Designing a nanobody against a DUF3293 domain-containing protein

The target, a DUF3293 domain-containing protein from Nitrosomonadales: MITSPLLESYESADYHVDASPSFILKIGIHSPELESIYKTSHKHTAAFITAFNPCSQELSNQENKDRNHKLENLIESLHVDYIHGEGKCGHEDWDGEESFLIFGISEKKASEIGKEFKQNAIVWCDKDAIPQLLLLK

The starting nanobody, numbered sequentially rather than by an antibody scheme: QVQLVESGGGLVQPGGSLRLSCAASGFTFSSYTMNWYRQVPGQGLEWVTSIYTDGSADYADSVKGRFTVSRDNPKSTVSLQMNSLKPEDTGVYYCMALKIKPTIIFHWGQGTQVTVSS

In silico complex, binder last:
Amino acid sequence: MITSPLLESYESADYHVDASPSFILKIGIHSPELESIYKTSHKHTAAFITAFNPCSQELSNQENKDRNHKLENLIESLHVDYIHGEGKCGHEDWDGEESFLIFGISEKKASEIGKEFKQNAIVWCDKDAIPQLLLLK
Amino acid sequence: QVQLVESGGGLVQPGGSLRLSCAASGFTFSSYTMNWYRQVPGQGLEWVTSIYTDGSADYADSVKGRFTVSRDNPKSTVSLQMNSLKPEDTGVYYCMALKIKPTIIFHWGQGTQVTVSS
């Protein structure tokens, strides 16, 4: 069950993408960086997904890293391009969640991956390059 | 060591023309998509045009038929010819280079001011 404060936290978070230099995806705000990636790569979708803290229940750092290793292996088996990232809440006491930005993935497949790793939500980016919160519960 | 330097901006009357240039150094220019963005007063960055490594180009609907982008790989420059300028073309124009493989790399210029006014 996603609470209103948790939803607000997701909507206000910074979704860092580890390009050079890094850039930030924000819910509802157009990303010129993502738009340019789409145009150059001839992709027009992306999903930002983590395996950290399933159901928003904090796990140990090692457990979270083990889960993300499994997520990364799954992504690699799909033979899609991806880049590392990190979701950070707007307040300083929330540790960031290591994440992946996955290009050229369908919304259905991205949702399936998020559900497999018990995430409450993922960030979905369609061809307009405006990130949206996609609720999975 | 990487630099993108835009030039050619200025004040021009409506209907006039300007040619912007972006000189690149410190990277392998021919491997990058080159982009023009503009910062319009009171708005975010607006995509204007891209020119890809194969020389093909795409344009925003608002500038099609008036703007032409070109690149000169031996000179490491990209140019934007702007004709039939309108007051709504006023803004700071930024050159941006993007390479996707093997890693995603962006380089942004510092911008050049274009003002279209009587």
């Amino acid at each position: 069950m996603i609470t209103s404060p948790l939803l607000e936290s997701y909507e206000s978070a910074d979704y860092h993408v580890d390009a050079s230099p890094s850039f930030i995806l924000k819910i509802g705000i157009h990303s010129p960086e993502l738009e340019s990636i789409y145009k150059t790569s001839h992709k027009h979708t992306a999903a930002f997904i983590t395996a950290f803290n399933p159901c928003s229940q904090e796990l140990s750092n090692q457990e979270n890293k083990d889960r993300n290793h499994k997520l990364e292996n799954l992504i690699e088996s799909l033979h899609v391009d991806y880049i590392h990232g990190e979701g950070k809440c707007g307040h300083e006491d929330w540790d960031g969640e290591e994440s992946f930005l996955i290009f050229g993935i369908s919304e259905k497949k991205a949702s399936e991956i998020g559900k497999e790793f018990k995430q409450n939500a993922i960030v979905w980016c369609d061809k307009d390059a405006i990130p949206q919160l996609l609720l999975l519960k | 060591q990487v630099q993108l330097v835009e030039s050619g901006g200025g004040l021009v009357q409506p209907g006039g023309s300007l040619r912007l240039s972006c000189a690149a150094s410190g990277f392998t220019f021919s491997s990058y998509t080159m982009n023009w963005y503009r910062q319009v007063p009171g708005q975010g960055l607006e995509w204007v045009t891209s020119i890809y490594t194969d020389g093909s180009a795409d344009y925003a609907d608002s500038v099609k038929g008036r703007f032409t982008v070109s690149r000169d790989n031996p000179k490491s420059t990209v140019s934007l010819q702007m004709n039939s300028l309108k007051p709504e073309d006023t803004g700071v124009y930024y050159c941006m280079a993007l390479k996707i493989k093997p890693t995603i790399i962006f380089h942004w210029g510092q911008g050049t001011q274009v003002t279209v006014s009587s």

All structures and binding effects described here are computed, and none has been measured.

1. Do you think Ile100→Leu in the binder's CDR3 pushes predicted affinity up or down? Up. Isoleucine rests against the target's helical Thr40 and Ser41. Leucine keeps both and reaches target Ile37, while binder Leu98 gains contact with Thr40. Branching farther from the backbone may suit this stretch of helix. The variant becomes the baseline, the best design so far.

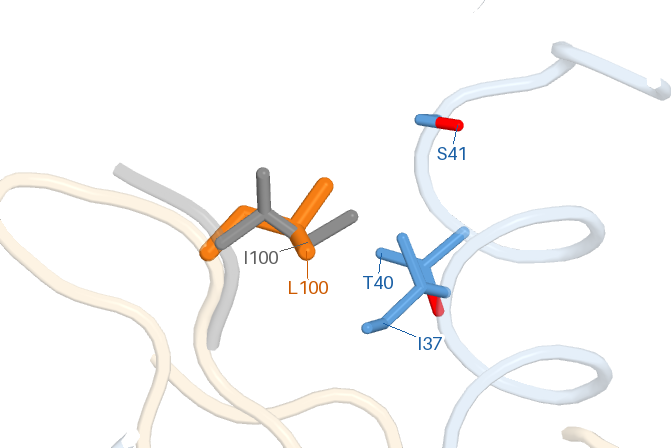
Ile100→Leu beside target Ile37, Thr40 and Ser41, with the old side chain gray, the new one orange and target residues blue. The close-ups each come from a single predicted structure, whose polar contacts are dashed; a bond that most other predictions lack is treated as absent in the text.

2. How would you evaluate the effect of Met96→Lys in CDR3? Predicted affinity falls sharply. Methionine only grazes target Ser36, yet with lysine no reliable bound arrangement emerges. That faint contact explains little, though a charge may be costly where the two proteins close together. Met96 stays.

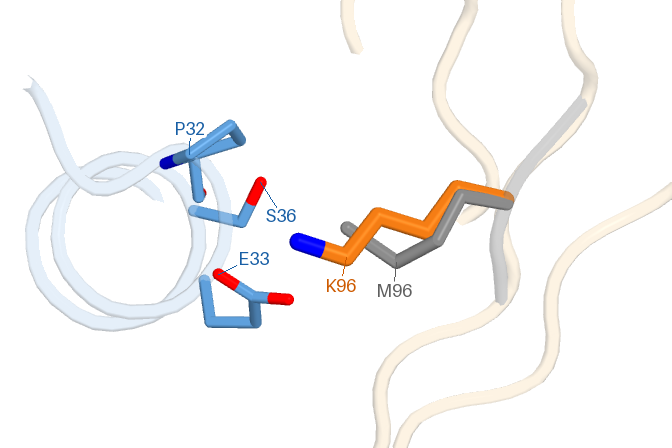
Met96→Lys overlaid on the baseline pose, near target Pro32, Glu33 and Ser36.

3. In what direction, if any, does Leu98→Phe in CDR3 move predicted binding? Steeply downward. Leucine lies against Ser36, Ile37 and Thr40 on the target helix, whereas the phenylalanine variant has no dependable placement. Both residues are hydrophobic, so the size and rigidity of the ring are the likely trouble. Leu98 stays.

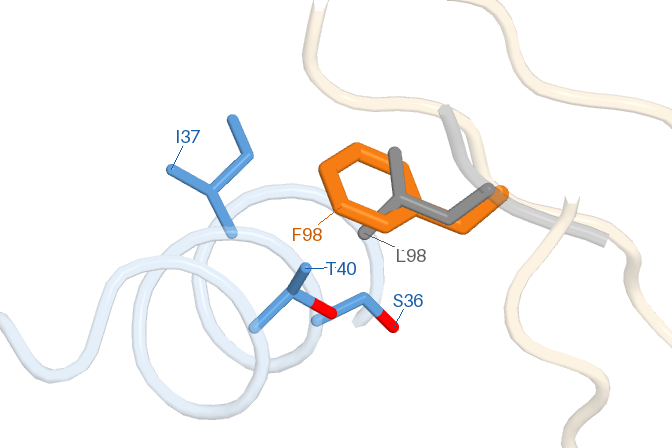
Leu98→Phe beside target Ser36, Ile37 and Thr40.

4. True or false: does Ile105→Thr in CDR3 strengthen predicted binding? True, it improves. Isoleucine hardly meets the target's loop residue Ser20, but the smaller, more polar threonine settles against it. Binder Phe106 gains target Pro21 and loses Ile37, binder Trp108 gains a hydrogen bond to target Glu33, and binder Leu98 leaves target Thr40. The benefit may come from this wider resettling. Thr105 joins the baseline.

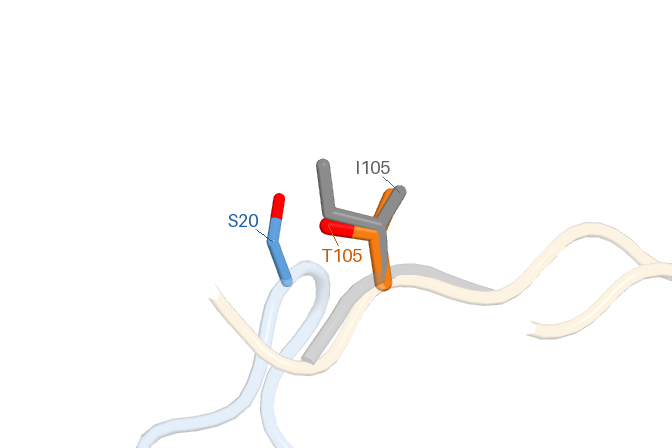
Ile105→Thr beside target Ser20.

5. Is Ile104→Arg in CDR3 bad news for binding? Yes, predicted binding suffers badly. Isoleucine nestles among the target's Ala19, Ile37, Ile83 and Phe103, and its backbone hydrogen-bonds to that of target Ser20. With arginine, the complex cannot be modelled with confidence. A long, charged side chain is probably a poor occupant of this hydrophobic pocket. Ile104 stays.

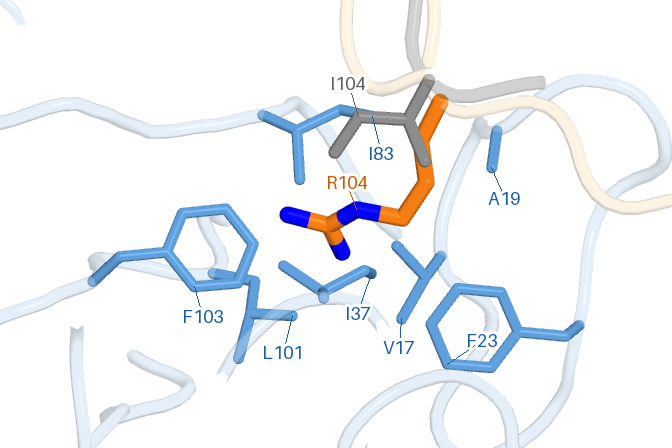
Ile104→Arg overlaid on the baseline pose, among target residues including Ala19, Ile37, Ile83 and Phe103.

6. Would you expect Asn35→Leu in CDR1 to raise or lower affinity? Neither, the prediction suggests. Leucine makes fuller contact with target Ser36 than asparagine does, and binder Met96 and Leu98 also gain packing. However, binder Thr33 and Tyr37 lose hydrogen bonds to target Thr40 and Ser36, and binder Leu100 leaves target Ile37. Gains and losses seem to cancel, and the baseline keeps Asn35.

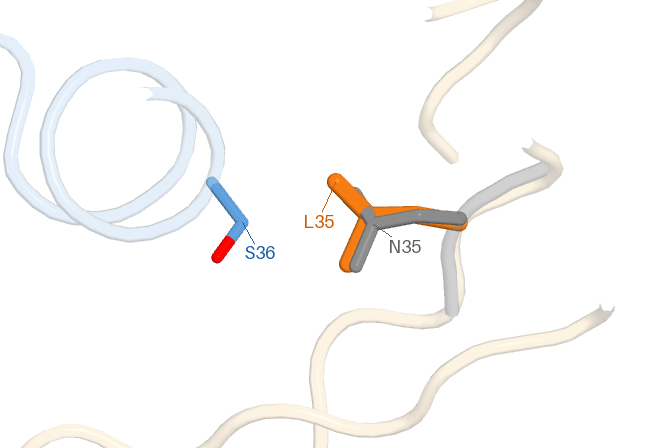
Asn35→Leu beside target Ser36.

7. What effect does Leu98→Met in CDR3 have? Predicted affinity decreases. Methionine keeps leucine's contacts with target Ser36 and Ile37 and adds Thr40. The hydrogen bond to Ser36 passes from binder Tyr37 to binder Asn35, and binder Phe106 gains target Ala19. These contacts do not explain the decline, but leucine's compact shape may fit better than either a flexible chain or a ring. Leu98 stays.

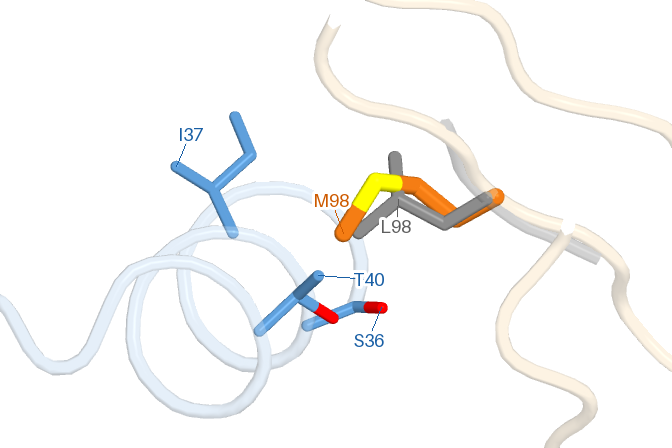
Leu98→Met beside target Ser36, Ile37 and Thr40.

8. Which way, if at all, does Thr33→Asn in CDR1 move predicted binding? Far downward. Threonine hydrogen-bonds to target Thr40, which asparagine only brushes. Binder Trp108 also loses its bond to target Glu33, although binder Phe106 gains target Ala19. Asparagine can form hydrogen bonds too, but apparently lacks the right geometry here. Thr33 stays.

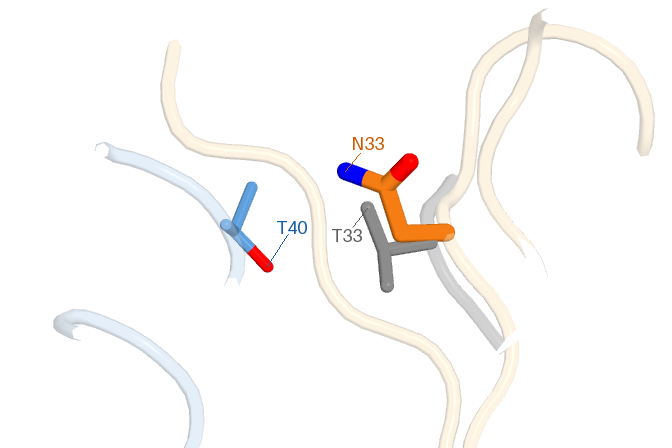
Thr33→Asn beside target Thr40.

9. Is it true that Phe106→Asn in CDR3 strengthens binding? No, predicted binding gets much weaker. Phenylalanine lies against target Pro21, Phe23 and Glu33 and shares a backbone hydrogen bond with target Ser20. The asparagine variant finds no convincing pose, probably because a small amide cannot replace a broad nonpolar ring against proline and phenylalanine. Phe106 stays.

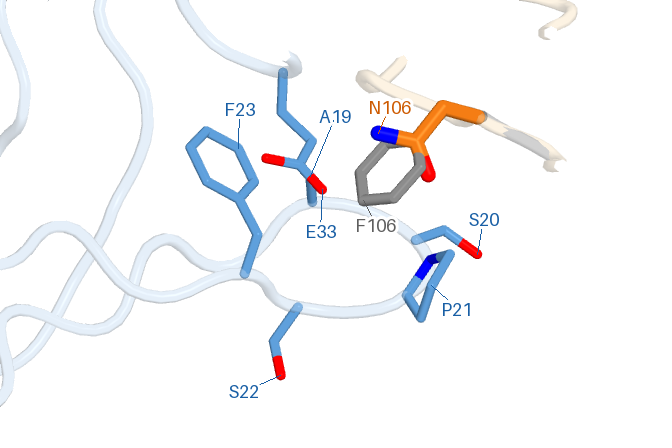
Phe106→Asn overlaid on the baseline pose, near target Ser20, Pro21, Phe23 and Glu33.

10. Does Ile104→Phe in CDR3 spell trouble? Yes, predicted binding drops heavily. Phenylalanine retains the same pocket partners and the backbone bond to target Ser20. Its neighbors shift, though: binder Thr105 leaves Ser20, and binder Phe106 trades target Pro21 for Ala19 and Ile37. The ring may be too bulky to sit there without disturbing the loop, so hydrophobicity alone seems insufficient. Ile104 stays.

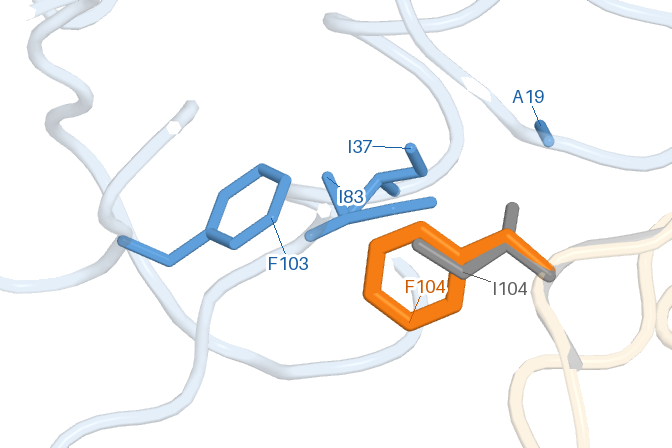
Ile104→Phe among target Ala19, Ile37, Ile83 and Phe103.

11. What is your view of Asn35→Gly in CDR1 with Phe106→Met in CDR3, up or down? Well down, as predicted. Glycine gives up asparagine's faint touch on target Ser36. Methionine keeps target Ser20, Pro21 and Phe23 but exchanges Glu33 for Ile37. The whole pose shifts: binder Tyr37 leaves target Pro32 and bonds to Thr40, while binder Thr33 loses its bond to Thr40. Neither change can be blamed alone, and neither is kept.

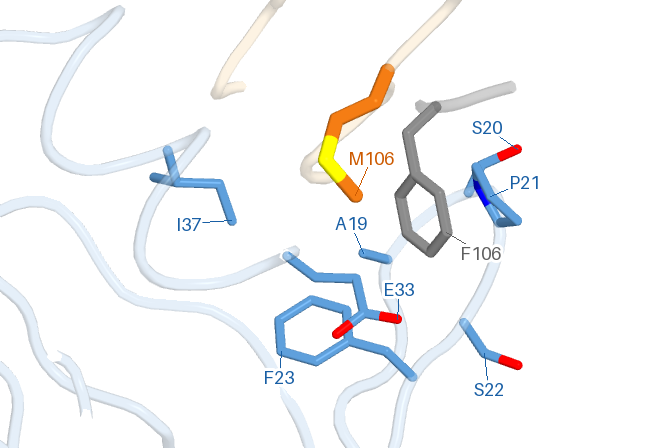
Phe106→Met near target Ser20, Pro21, Phe23, Glu33 and Ile37.

12. How do you assess Ile104→Val together with Phe106→Ala in CDR3? Predicted affinity decreases greatly, and no trustworthy pose remains. Valine offers less to the pocket around target Ile83 and Phe103, and alanine removes the ring that covers target Pro21 and Phe23. Shrinking both probably strips away too much hydrophobic contact, though their separate costs are unknown. The baseline stands.

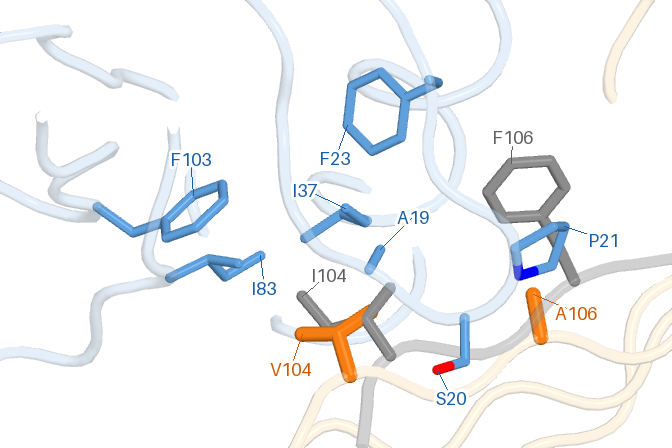
Ile104→Val and Phe106→Ala near target Ala19, Pro21, Phe23, Ile37, Ile83 and Phe103.

13. Where, if anywhere, does Ser50→Gly in CDR2 take predicted binding? Downward. Serine only skims target Lys39, and glycine has no lasting target contact. Binder Thr33 also loses its hydrogen bond to target Thr40, so serine may help indirectly by supporting the neighboring binder surface. Ser50 stays.

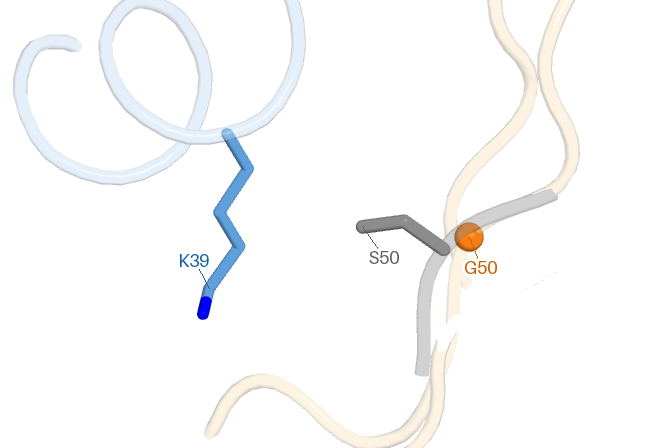
Ser50→Gly beside target Lys39.

14. True or false: do Leu100→Arg and Phe106→Lys in CDR3 strengthen binding? False, predicted binding is far weaker. Charged chains replace the leucine on target Ile37, Thr40 and Ser41 and the ring on target Pro21 and Phe23, leaving no credible pose. Losing the ring could be enough, judging by variant 9, so arginine's own effect is unresolved. Both changes are dropped.

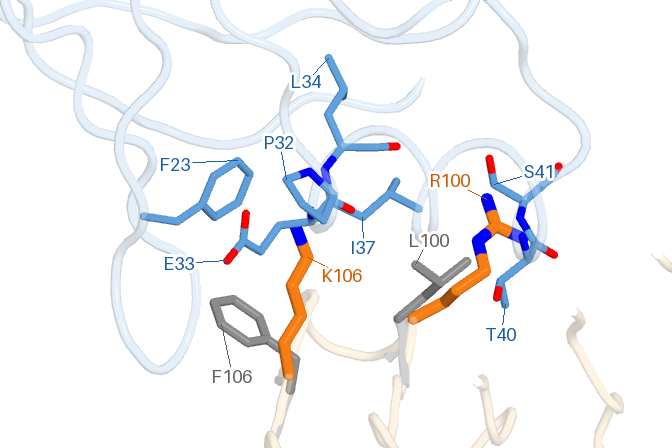
Leu100→Arg and Phe106→Lys overlaid on the baseline pose, near target Phe23, Glu33, Ile37, Thr40 and Ser41.

15. Is Thr33→His in CDR1 bad news? Yes, predicted binding suffers, though less than with asparagine. Histidine leans on target Thr40 without making threonine's hydrogen bond. Both replacements lose that bond, which suggests that a short hydroxyl side chain suits the spot and that packing only partly compensates. Thr33 stays.

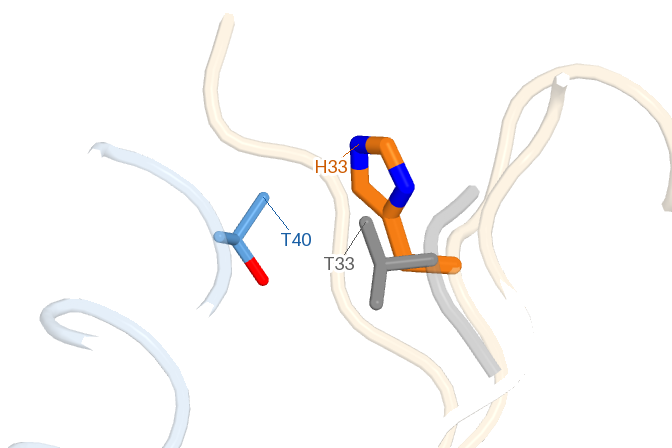
Thr33→His beside target Thr40.

16. Would you say Leu100→Asn in CDR3 pushes predicted affinity up or down? Neither direction, it seems. Asparagine keeps target Thr40 but lets go of Ile37 and Ser41. Meanwhile, binder Met96 gains target Glu33 and Ser36, and binder Leu98 gains Thr40, perhaps making up the difference. Position 100 evidently need not be hydrophobic. The baseline keeps leucine.

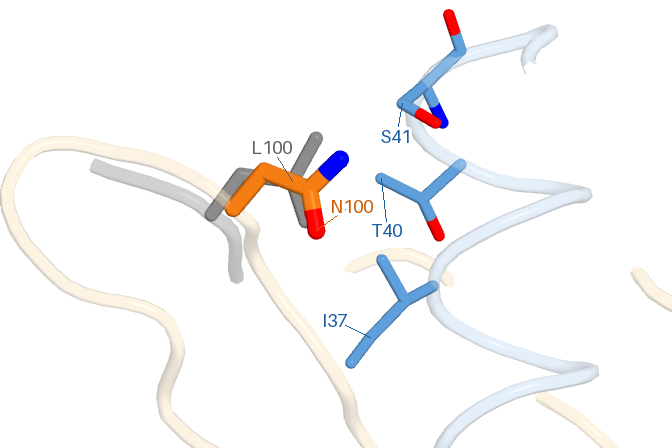
Leu100→Asn beside target Ile37, Thr40 and Ser41.

17. What is the effect of Leu100→Tyr with Thr103→Arg in CDR3? Predicted affinity increases. Tyrosine keeps target Ile37 and Ser41, gives up Thr40, and reaches target Asp81 with both packing and a hydrogen bond. Where threonine scarcely meets target Ser20, arginine rests against it and forms a salt bridge with target Asp18, also bonding to its backbone. Binder Met96, Leu98 and Phe106 gain packing too. Both new side chains complement acidic loop residues, but neither is tested alone. Both join the baseline.

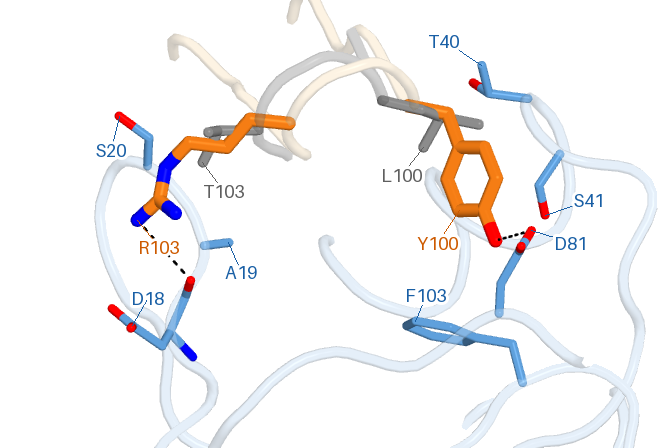
Leu100→Tyr and Thr103→Arg near target Asp18, Ser20, Ser41 and Asp81.

18. In what direction, if any, do Lys101→His and Arg103→Leu in CDR3 move predicted binding? It stays about level. Histidine, like lysine, makes only glancing contact with target Asp81. Leucine still lies on target Ser20 but loses both of arginine's bonds to Asp18. The salt bridge therefore looks dispensable, hinting that Tyr100 matters more in the previous gain, although paired changes leave this uncertain. The baseline stands.

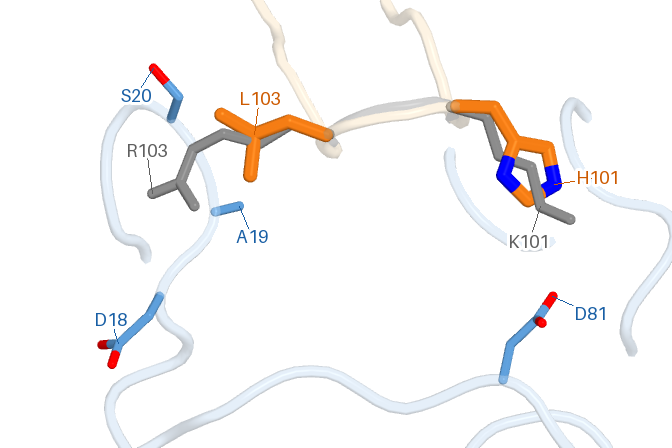
Lys101→His and Arg103→Leu near target Asp18, Ser20 and Asp81.

The best design overall is variant 17, which carries Ile100→Tyr, Thr103→Arg and Ile105→Thr relative to the start. It is predicted to bind far better than the starting nanobody, with a confidently modelled interface.

Its sequence: QVQLVESGGGLVQPGGSLRLSCAASGFTFSSYTMNWYRQVPGQGLEWVTSIYTDGSADYADSVKGRFTVSRDNPKSTVSLQMNSLKPEDTGVYYCMALKYKPRITFHWGQGTQVTVSS

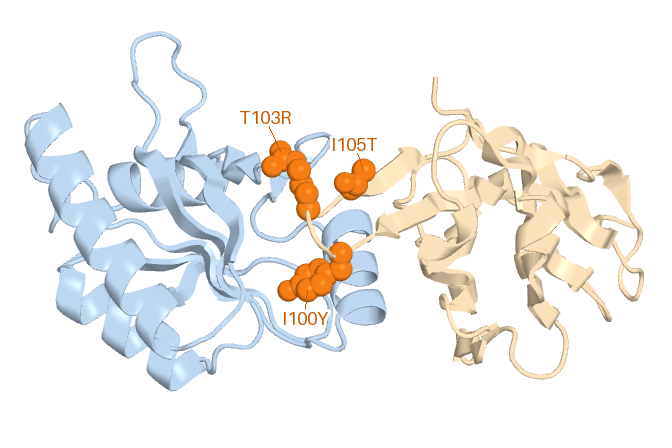
The final complex, with the target pale blue, the binder pale orange and side chains that differ from the start as orange spheres.

For this target, the predictions favor a closely fitted hydrophobic core in CDR3. Binder Ile104 fills the pocket of target Ala19, Ile37, Ile83 and Phe103, and binder Phe106 lays an aromatic ring against target Pro21 and Phe23. Both bond through their backbones to target Ser20, with a small threonine favored between them at 105.

Along the target helix, the predictions favor the binder's compact Leu98, uncharged Met96 and hydroxyl-bearing Thr33, with Ser50 retained. Binder Tyr37, Leu45, Trp47, Tyr52 and Trp108 also contact the target between Pro32 and Lys39, though no variant tests them. Binder positions 100 and 103 allow more variety, and the favored pair is tyrosine reaching target Asp81 with arginine lying along target Ser20.

The changes to avoid, on these predictions, are a positive charge at binder position 96 or 104, a bulky ring at 98 or 104, methionine at 98, loss of the ring at 106, asparagine or histidine at 33, and glycine at 50.